The starting design was a nanobody (VHH) set against a cupin domain-containing protein from Mucilaginibacter.

Target sequence: MIIKKILAELGTTDRPLSKIIKTGDSFKTMAIGLKKGVTWRDHKAIMPTKLMVMEGRVTYVQGEKKVELDKFDDLDIPVNIVHSLQAAENSICILIQG

Starting nanobody: DVQLVESGGGVVQPGGSLRLSCVASGYTVSYQQEGWYRQAPGKEREKVAHISTSGSTYYADSAKGRFTISRDESKNTVYLQMNSLRPEDTAAYYCRAILSSEISEYWGQGTLVTVSS

Predicted complex (target, then binder):
Amino acid sequence: MIIKKILAELGTTDRPLSKIIKTGDSFKTMAIGLKKGVTWRDHKAIMPTKLMVMEGRVTYVQGEKKVELDKFDDLDIPVNIVHSLQAAENSICILIQG
Amino acid sequence: DVQLVESGGGVVQPGGSLRLSCVASGYTVSYQQEGWYRQAPGKEREKVAHISTSGSTYYADSAKGRFTISRDESKNTVYLQMNSLRPEDTAAYYCRAILSSEISEYWGQGTLVTVSS
């Protein structure tokens, strides 16, 4: 199971973990694992993206804007806008793109 | 400007009920995520409940079966109906909104709930 694998690996790395759950011609679903204190550095989404927190707590950062997301919160990320994620706790997120 | 104003807090005996209201301005409820959080003295703020853009609800374990979140678009208001109140429910209760279109979150000023005999 992808989520169990990310949980098992989370304590072994200081970098974001990502795994594709499913992909098609016009969509992609990914799981992201972030150990507490890890930042997934600035990047852009090339497709409309829904971020869903499944475990933990992350801060979504977009320029001067910050939104804290707890377990089961979600947020729509716009296309081509630079953003990052900062893990306040060990966290698992799902990204639905497309 | 977005603003959230809570009301309905007060002192109630164990087993009692209260309904909290959160009147929103600057946006329309029902298309955003709204929630209720609480913070007891010396504790971290914790989520109690939220209602999603689709109308799906989530409740913390401490609230399930006793609390109900709802919203009324005609009054632009989010409610928390609290039944079977216990002393451990004593806290300041805060309304929160997450507005995806703005990439923003907003908090109310809070309303105090005290459950004591």
């Amino acid at each position: 199971m992808i989520i169990k694998k990310i949980l098992a690996e989370l304590g072994t790395t200081d970098r974001p973990l990502s795994k594709i759950i499913k992909t098609g011609d016009s969509f992609k679903t990914m799981a992201i694992g972030l150990k507490k204190g890890v930042t997934w550095r600035d990047h852009k989404a090339i497709m409309p993206t829904k971020l869903m927190v499944m475990e933990g707590r992350v801060t979504y950062v977009q320029g001067e804007k910050k939104v804290e997301l707890d377990k089961f919160d979600d947020l729509d990320i716009p296309v081509n806008i630079v953003h990052s994620l900062q893990a306040a706790e060990n966290s698992i997120c799902i990204l639905i793109q497309g | 400007d977005v603003q959230l104003v809570e009301s309905g807090g007060g002192v109630v005996q164990p087993g009692g009920s209260l309904r909290l209201s959160c009147v929103a301005s600057g946006y329309t409820v029902s298309y955003q995520q709204e929630g209720w959080y609480r913070q007891a003295p010396g504790k971290e703020r914790e989520k109690v409940a939220h209602i999603s853009t689709s109308g799906s609800t989530y409740y913390a374990d401490s609230a399930k079966g006793r609390f109900t979140i709802s919203r009324d678009e005609s009054k632009n208001t989010v409610y928390l109906q609290m039944n079977s109140l216990r002393p451990e429910d004593t806290a300041a209760y805060y309304c929160r909104a997450i507005l995806s279109s703005e990439i923003s979150e907003y908090w109310g000023q809070g309303t105090l709930v005290t459950v004591s005999s």

The structures and binding effects described here all came from calculation, with nothing measured. Residues are numbered sequentially along each chain, not by an antibody scheme.

The nanobody lay across a largely acidic patch of target strands. Its Q33, in CDR1, hydrogen-bonded to target D73, while framework residues Y37 and K47 reached target D70, K71 and D73. In CDR2, H50 and Y58 rested against target F72. From CDR3, R96 and I98 met target D73, and the stretch from S100 to E105 covered the region around target Y60, K65, V67 and D76. Each variant was compared with its parent, the best design up to that point.

## Variant 1: R96→Y, E102→H

Incorporating R96→Y and E102→H, both in CDR3, was predicted to reduce affinity sharply. R96 had formed a salt bridge with target D73 and a hydrogen bond to the backbone of target E68, while E102 had bonded through its own backbone to target K65. The variant had no reliable placement. Tyrosine cannot supply arginine's charge, a plausible cause, though the edits were not separated.

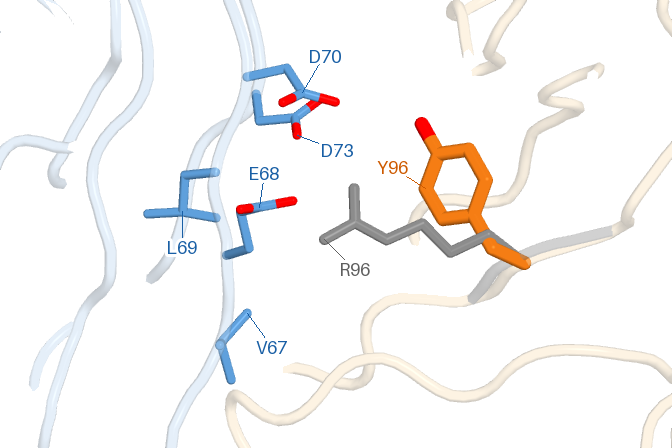
R96→Y laid onto the parent's pose near target E68, D70 and D73, with the old side chain gray, the new one orange and target residues blue. Here and below, any dashes link polar atoms that lie close in one sampled model; only those that persist from model to model count as bonds in the text.

## Variant 2: Y58→N, R96→L, E105→D

On this prediction, Y58→N, R96→L and E105→D would make binding much weaker. No convincing complex emerged. The edits removed the ring lying against target F72, the charge paired with target D73, and some of the reach that had let E105 meet target V67 and E68. Any of these could have mattered.

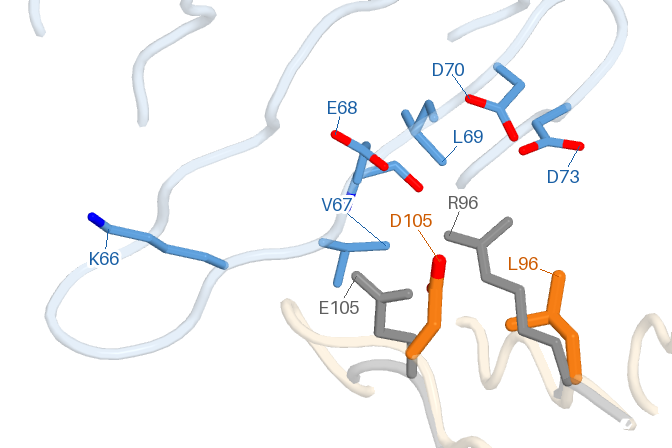
R96→L and E105→D laid onto the parent's pose beside target V67, E68 and D73.

## Variant 3: Y58→P

When it came to Y58→P in CDR2, predicted binding got better. Proline still sat against target F72, so that contact did not require an aromatic partner. Binder H50 gained a hydrogen bond to the F72 backbone, and binder Q33 and Y37 settled against target D74 and D70. Hydrogen bonds from Q33 to target D73 and from S100 to the target D76 backbone disappeared, as did I103's contact with target Q62. The compact ring may have let the nanobody seat differently. This variant became the parent.

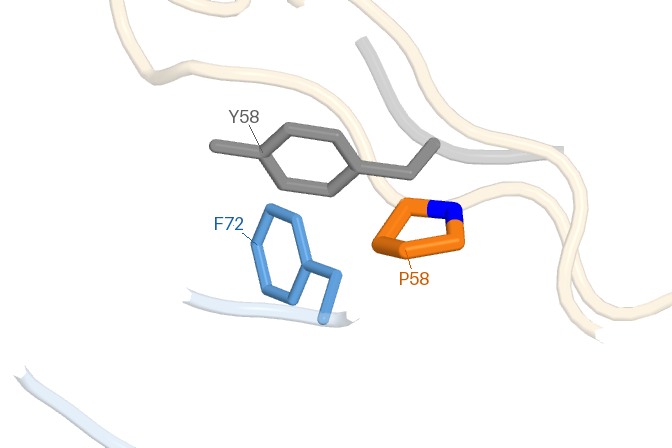
Y58→P beside target F72.

## Variant 4: T53→S, E105→Q

The variant with T53→S and E105→Q was predicted to bind more avidly than its parent. In CDR2, T53 had hydrogen-bonded to target K50 and D74, and serine kept only a bond to D74. In CDR3, Q105 stayed against target V67 but lacked glutamate's bond to the E68 backbone. These losses do not explain the gain, although shedding a negative charge near an acidic surface may have helped. Both edits were carried forward.

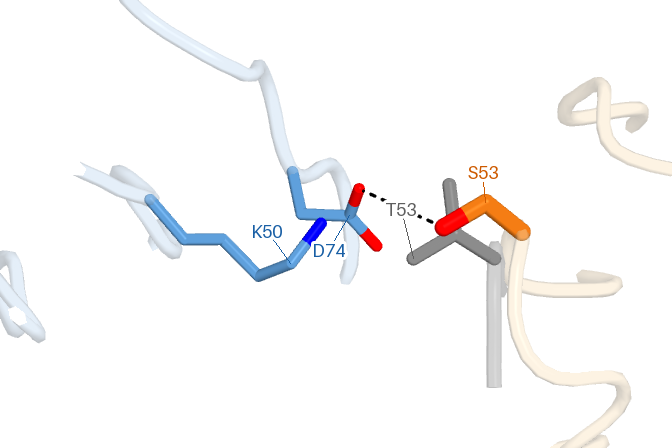
T53→S with target K50 and D74.

## Variant 5: P58→F, Q105→F

Incorporating P58→F and Q105→F was expected to reduce affinity greatly. The old residues had rested on target F72 and V67, apparently inviting partners for phenylalanine, yet the variant could not be placed with confidence. One or both rings may have been too bulky.

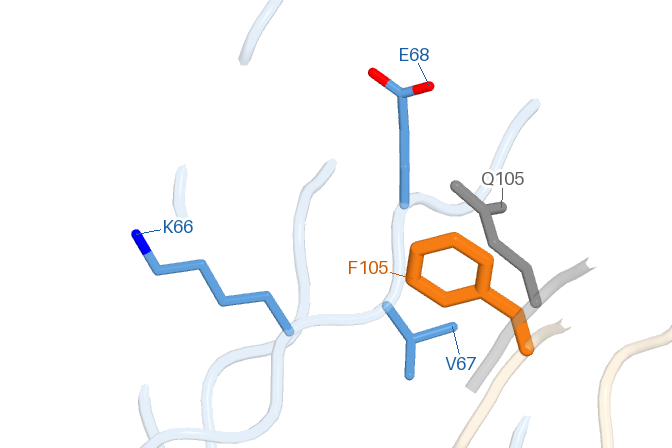
Q105→F near target K66, V67 and E68.

## Variant 6: S52→D, R96→V, I98→T

On this prediction, S52→D, R96→V and I98→T would make binding far weaker. The binding geometry became uncertain. Aspartate put a negative charge where S52 had grazed target D74, valine gave up R96's salt bridges to target D70 and D73, and threonine shortened a side chain that had leaned on D73. Together they probably matched the acidic patch poorly.

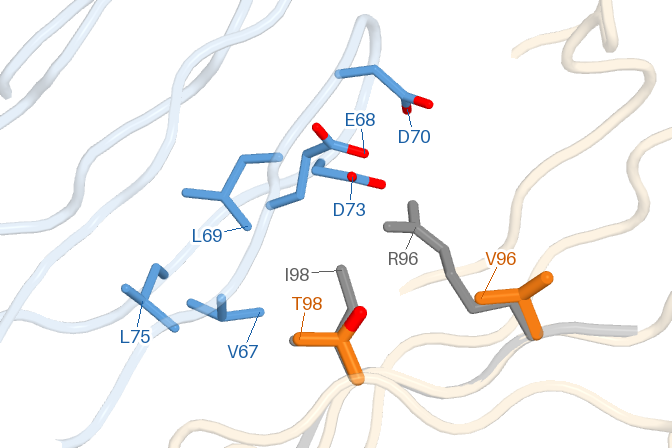
R96→V and I98→T laid onto the parent's pose near target E68, D70 and D73.

## Variant 7: P58→Y, E102→R, Q105→E

With P58→Y, E102→R and Q105→E, modelled binding got worse. Y58 lay against target F72, R102 made a backbone hydrogen bond to target K65, and E105 recovered its bond to the target E68 backbone. Binder S100 also gained contact with target D76. The added contacts do not account for the decline, but two of the edits reversed changes from earlier improved variants.

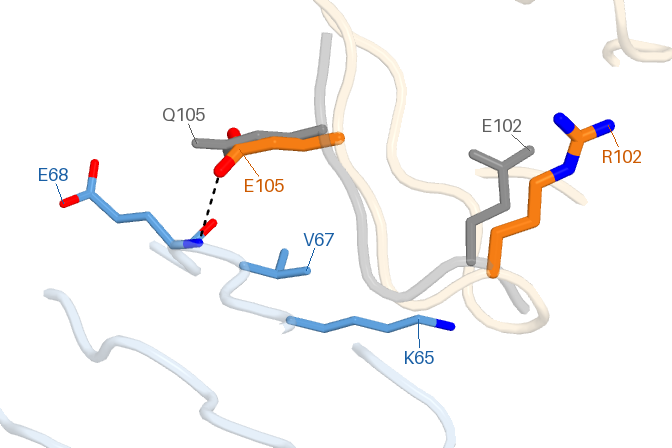
Q105→E and E102→R with target K65, V67 and E68.

## Variant 8: E102→P

The E102→P variant was expected to bind less avidly than its parent. Both residues only brushed target K65, and binder I103 gained a backbone hydrogen bond to it. The contacts offer no clear explanation, though proline may have constrained CDR3 unfavorably.

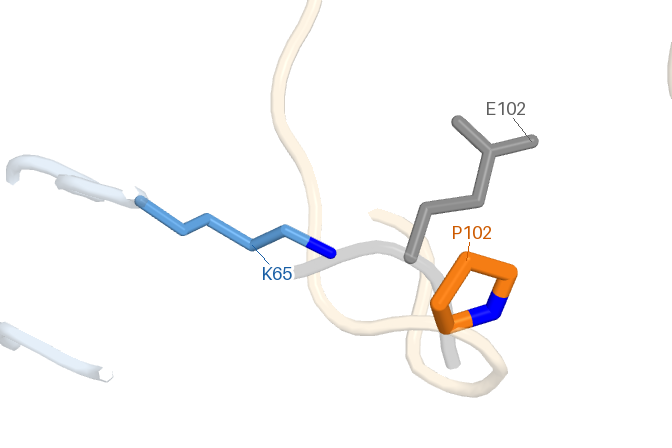
E102→P beside target K65.

## Variant 9: S52→N, I103→V, S104→K

Incorporating S52→N, I103→V and S104→K was predicted to boost affinity. V103 kept isoleucine's contacts with target Y60, K65 and V67, and exchanged L75 for K66. N52 lay at the fringe of target F72 and D74, and K104, like the serine before it, scarcely reached target V67. A better fit at 103 or a more positive overall charge could have helped, but no edit was isolated. All three passed into the new parent.

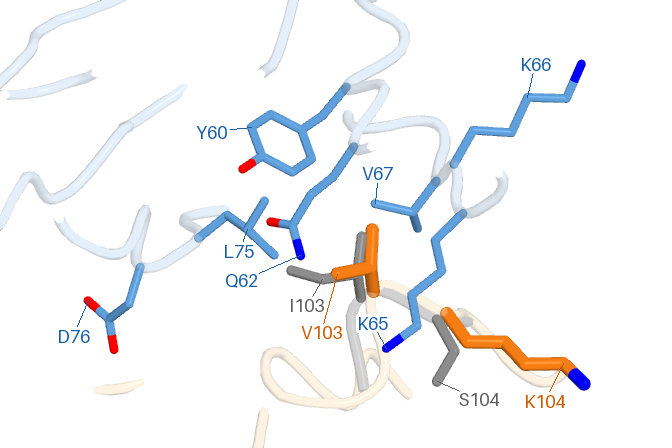
I103→V and S104→K among target Y60, K65, K66, V67 and L75.

## Variant 10: Q33→K, V103→K

On this prediction, Q33→K and V103→K would weaken binding severely. No dependable pose was found. Q33 had hydrogen-bonded to both the side chain and the backbone of target D74, an arrangement lysine might not reproduce despite its attractive charge. The other lysine replaced a nonpolar residue beside target K65 and K66, where repulsion was possible.

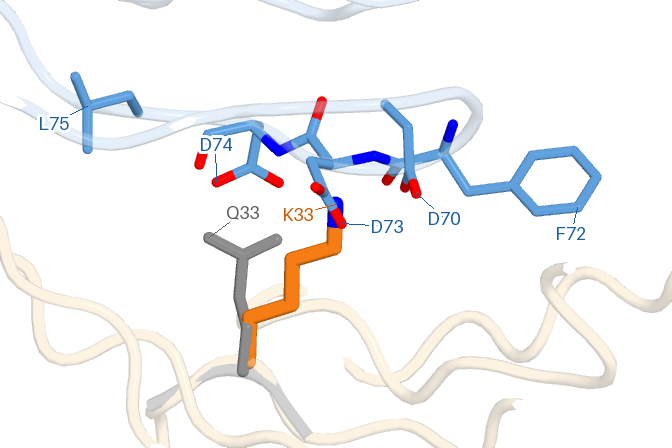
Q33→K laid onto the parent's pose near target D73 and D74.

## Variant 11: R96→Y, V103→I

For R96→Y with V103→I, predicted binding got much worse, and the nanobody's position was left unresolved. Isoleucine had already been accommodated against target Y60 and V67 in earlier parents. Suspicion therefore fell mainly on the loss of R96 and its links to target E68 and D73.

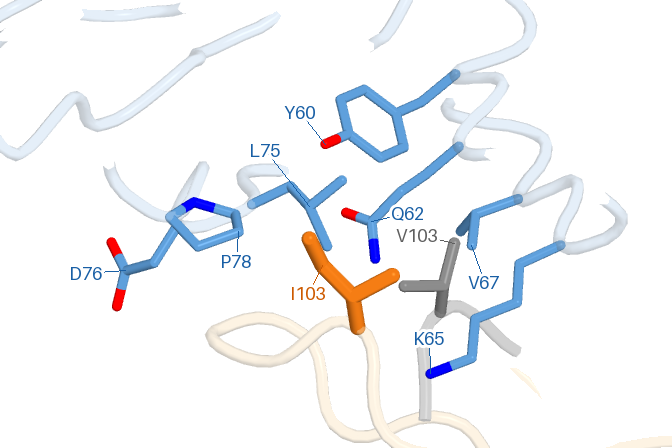
V103→I near target Y60, K65, V67 and L75.

## Variant 12: S53→T, R96→S, S100→T

The variant with S53→T, R96→S and S100→T was predicted to bind far less avidly than its parent. It had no trustworthy pose. Both threonines retained a hydroxyl, at 53 where the parent bonded to target K50 and D74, and at 100 on the edge of target L75 and D76. Serine at 96, short and uncharged, could not bridge to target D73 and was the likeliest cause.

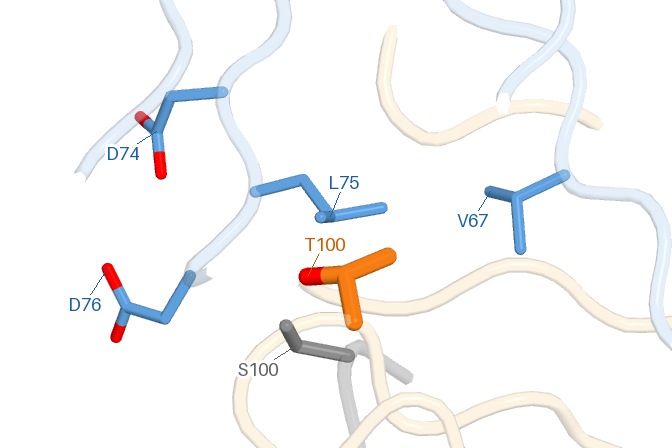
S100→T near target L75 and D76.

## Variant 13: R96→K

Incorporating R96→K was predicted to reduce affinity. Lysine preserved the links to target E68 and D73 and added a salt bridge to target D70, while binder Q105 gained a bond to the E68 backbone. However, binder K47 lost its own bridge to D70, Q33 lost a hydrogen bond to target D74, and S53 lost its bond to target K50. Positive charge seemed enough to hold a pose, but arginine's broad guanidinium group may have suited the surrounding network better.

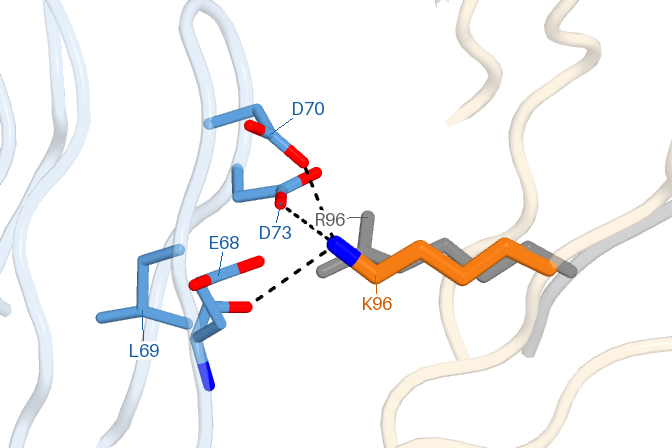
R96→K with target E68, D70 and D73.

## Variant 14: H50→K

On this prediction, H50→K in the binder's CDR2 would make binding much weaker. Lysine kept histidine's contacts with target F72 and D73 and turned the hydrogen bond to D73 into a salt bridge. Binder E102 also gained a backbone bond to target K65. Yet binder S53 lost its hydrogen bonds to target K50 and D74, suggesting that the new charge pair came at the cost of CDR2's seating.

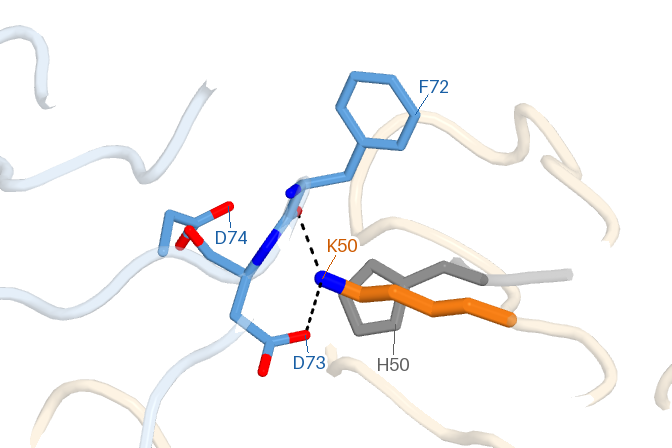
Binder H50→K with target F72, D73 and D74.

## Variant 15: V103→S

When it came to V103→S, computed binding got far worse. Valine had nestled against target Y60, K65, K66 and V67, whereas serine only skimmed the area. Binder S100, E102 and K104 picked up contacts with target D76 or K65, but S53 lost some of its hydrogen bonding. The site appeared to need a nonpolar side chain large enough to cover it.

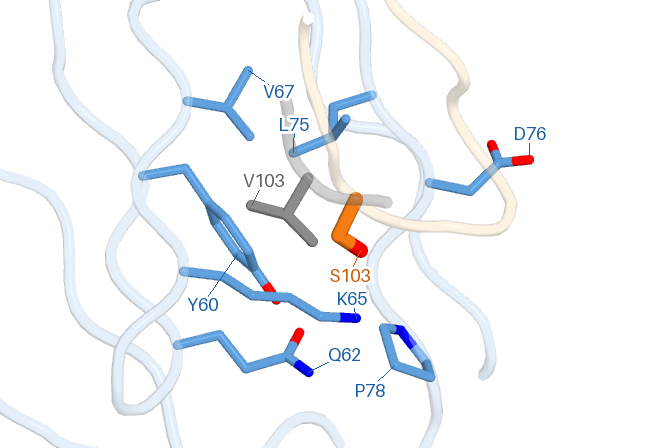
V103→S among target Y60, K65, V67 and L75.

## Variant 16: K104→D, Q105→K

The variant with K104→D and Q105→K was expected to bind much less avidly than its parent. Its placement was not credible. K104 had been peripheral to target V67, while Q105 had lain against it. Aspartate near target E68 might have been repelled, or lysine might have fitted poorly at 105.

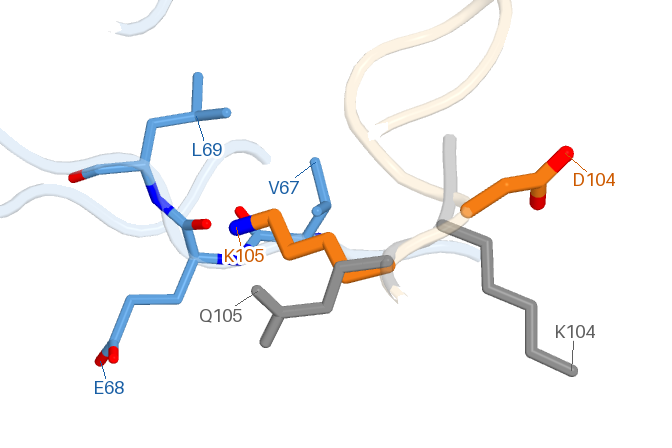
K104→D and Q105→K laid onto the parent's pose by target V67, E68 and L69.

## Variant 17: N52→R, S53→G, S101→N

Incorporating N52→R, S53→G and S101→N was expected to cut affinity sharply. R52 gained a salt bridge to target D74 and a bond to the target F72 backbone. Glycine, however, kept none of S53's bonds to target K50 and D74, and N101 lost serine's faint contact with target K65. Binder V103 and Q105 also slipped from target K66 and V67, respectively. The new bridge apparently did not offset these losses.

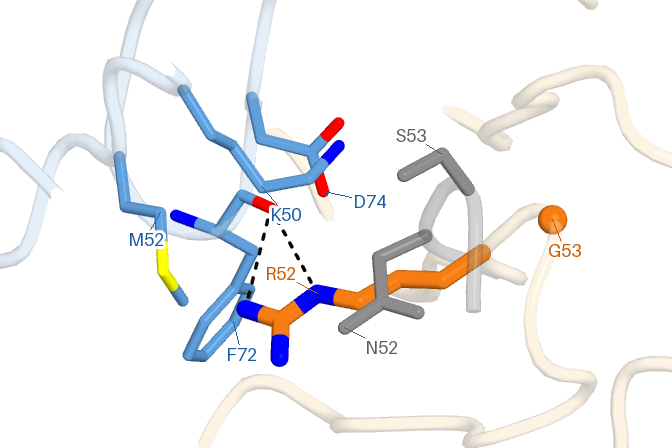
N52→R and S53→G near target K50, F72 and D74.

## Variant 18: H50→T, S53→G, R96→K

On this prediction, H50→T, S53→G and R96→K would leave binding far weaker. Threonine gave up histidine's hold on target F72 and hardly reached D73. G53 had no stable partner, and K96 kept the bond to the target E68 backbone without bridging to D73. Despite some new contacts elsewhere, binder K47 lost its bridge to target D70 and V103 left target K66 and V67. The interface seemed to loosen broadly.

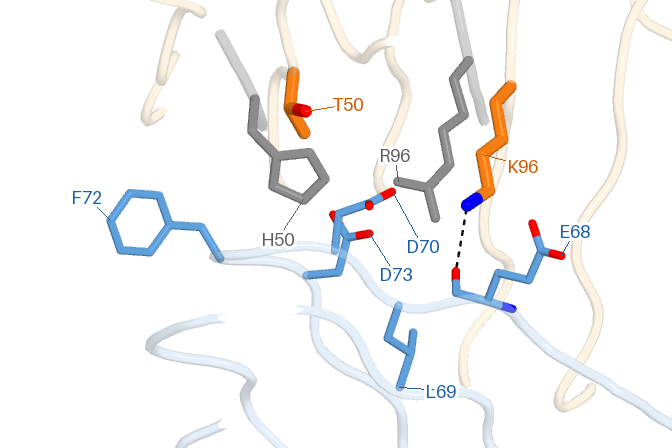
Binder R96→K and H50→T with target E68, D70, F72 and D73.

## Variant 19: N52→Q, R96→L, V103→N

With N52→Q, R96→L and V103→N, predicted binding got much worse, and no well-defined complex formed. Glutamine lengthened a side chain that had only grazed target F72 and D74. The other edits removed the charge facing target D73 and put a polar group against target Y60 and V67, echoing earlier unfavorable changes.

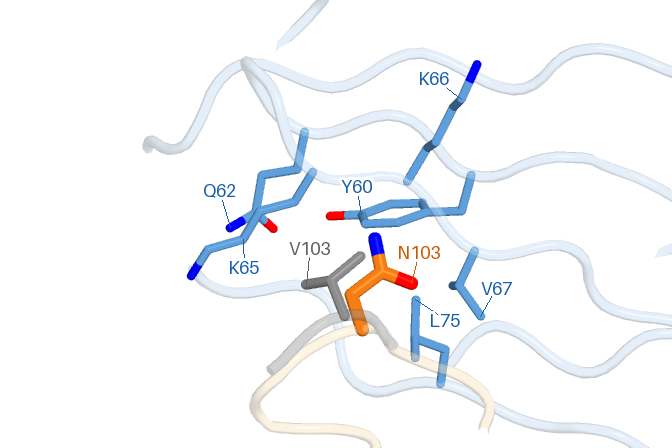
V103→N laid onto the parent's pose near target Y60, K65, K66 and V67.

## What the target wants from a binder

The best design was variant 9, carrying S52→N, T53→S, Y58→P, I103→V, S104→K and E105→Q. It was predicted to bind far better than the starting nanobody, with a confidently modelled interface.

Final nanobody: DVQLVESGGGVVQPGGSLRLSCVASGYTVSYQQEGWYRQAPGKEREKVAHINSSGSTPYADSAKGRFTISRDESKNTVYLQMNSLRPEDTAAYYCRAILSSEVKQYWGQGTLVTVSS

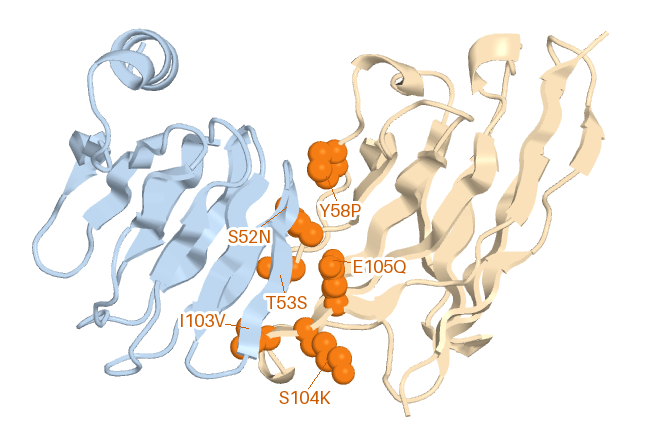
The whole final complex, with the target pale blue, the binder pale orange and side chains that differ from the start as orange spheres.

The predictions favored a precise polar network around target D70, D73 and D74. Binder R96 and K47 supplied the salt bridges, supported by hydrogen bonds from Q33, Y37 and H50 and by I98 resting on target D73. Arginine was preferred to lysine at 96, and every variant with an uncharged residue there lost its pose, though each carried other edits too. In CDR2, the predictions favored histidine at 50 against target F72 and D73, a small hydroxyl side chain at 53 for target K50 and D74, and proline at 58 against F72.

On the neighboring surface, around target Y60, K65 and V67, they favored a branched nonpolar residue at binder 103, either valine or isoleucine. Glutamine at 105 covered target V67 in the best design, though its benefit was never isolated. Binder E44 remained close to the like-charged target E89, an untested possible weakness.

The predictions argued against removing the charge at binder 96, making 103 polar and placing proline at 102, and less directly against glycine at 53. They also argued against adding positive residues merely because the patch was acidic, since variants that gained a salt bridge fared worse when the surrounding contacts gave way.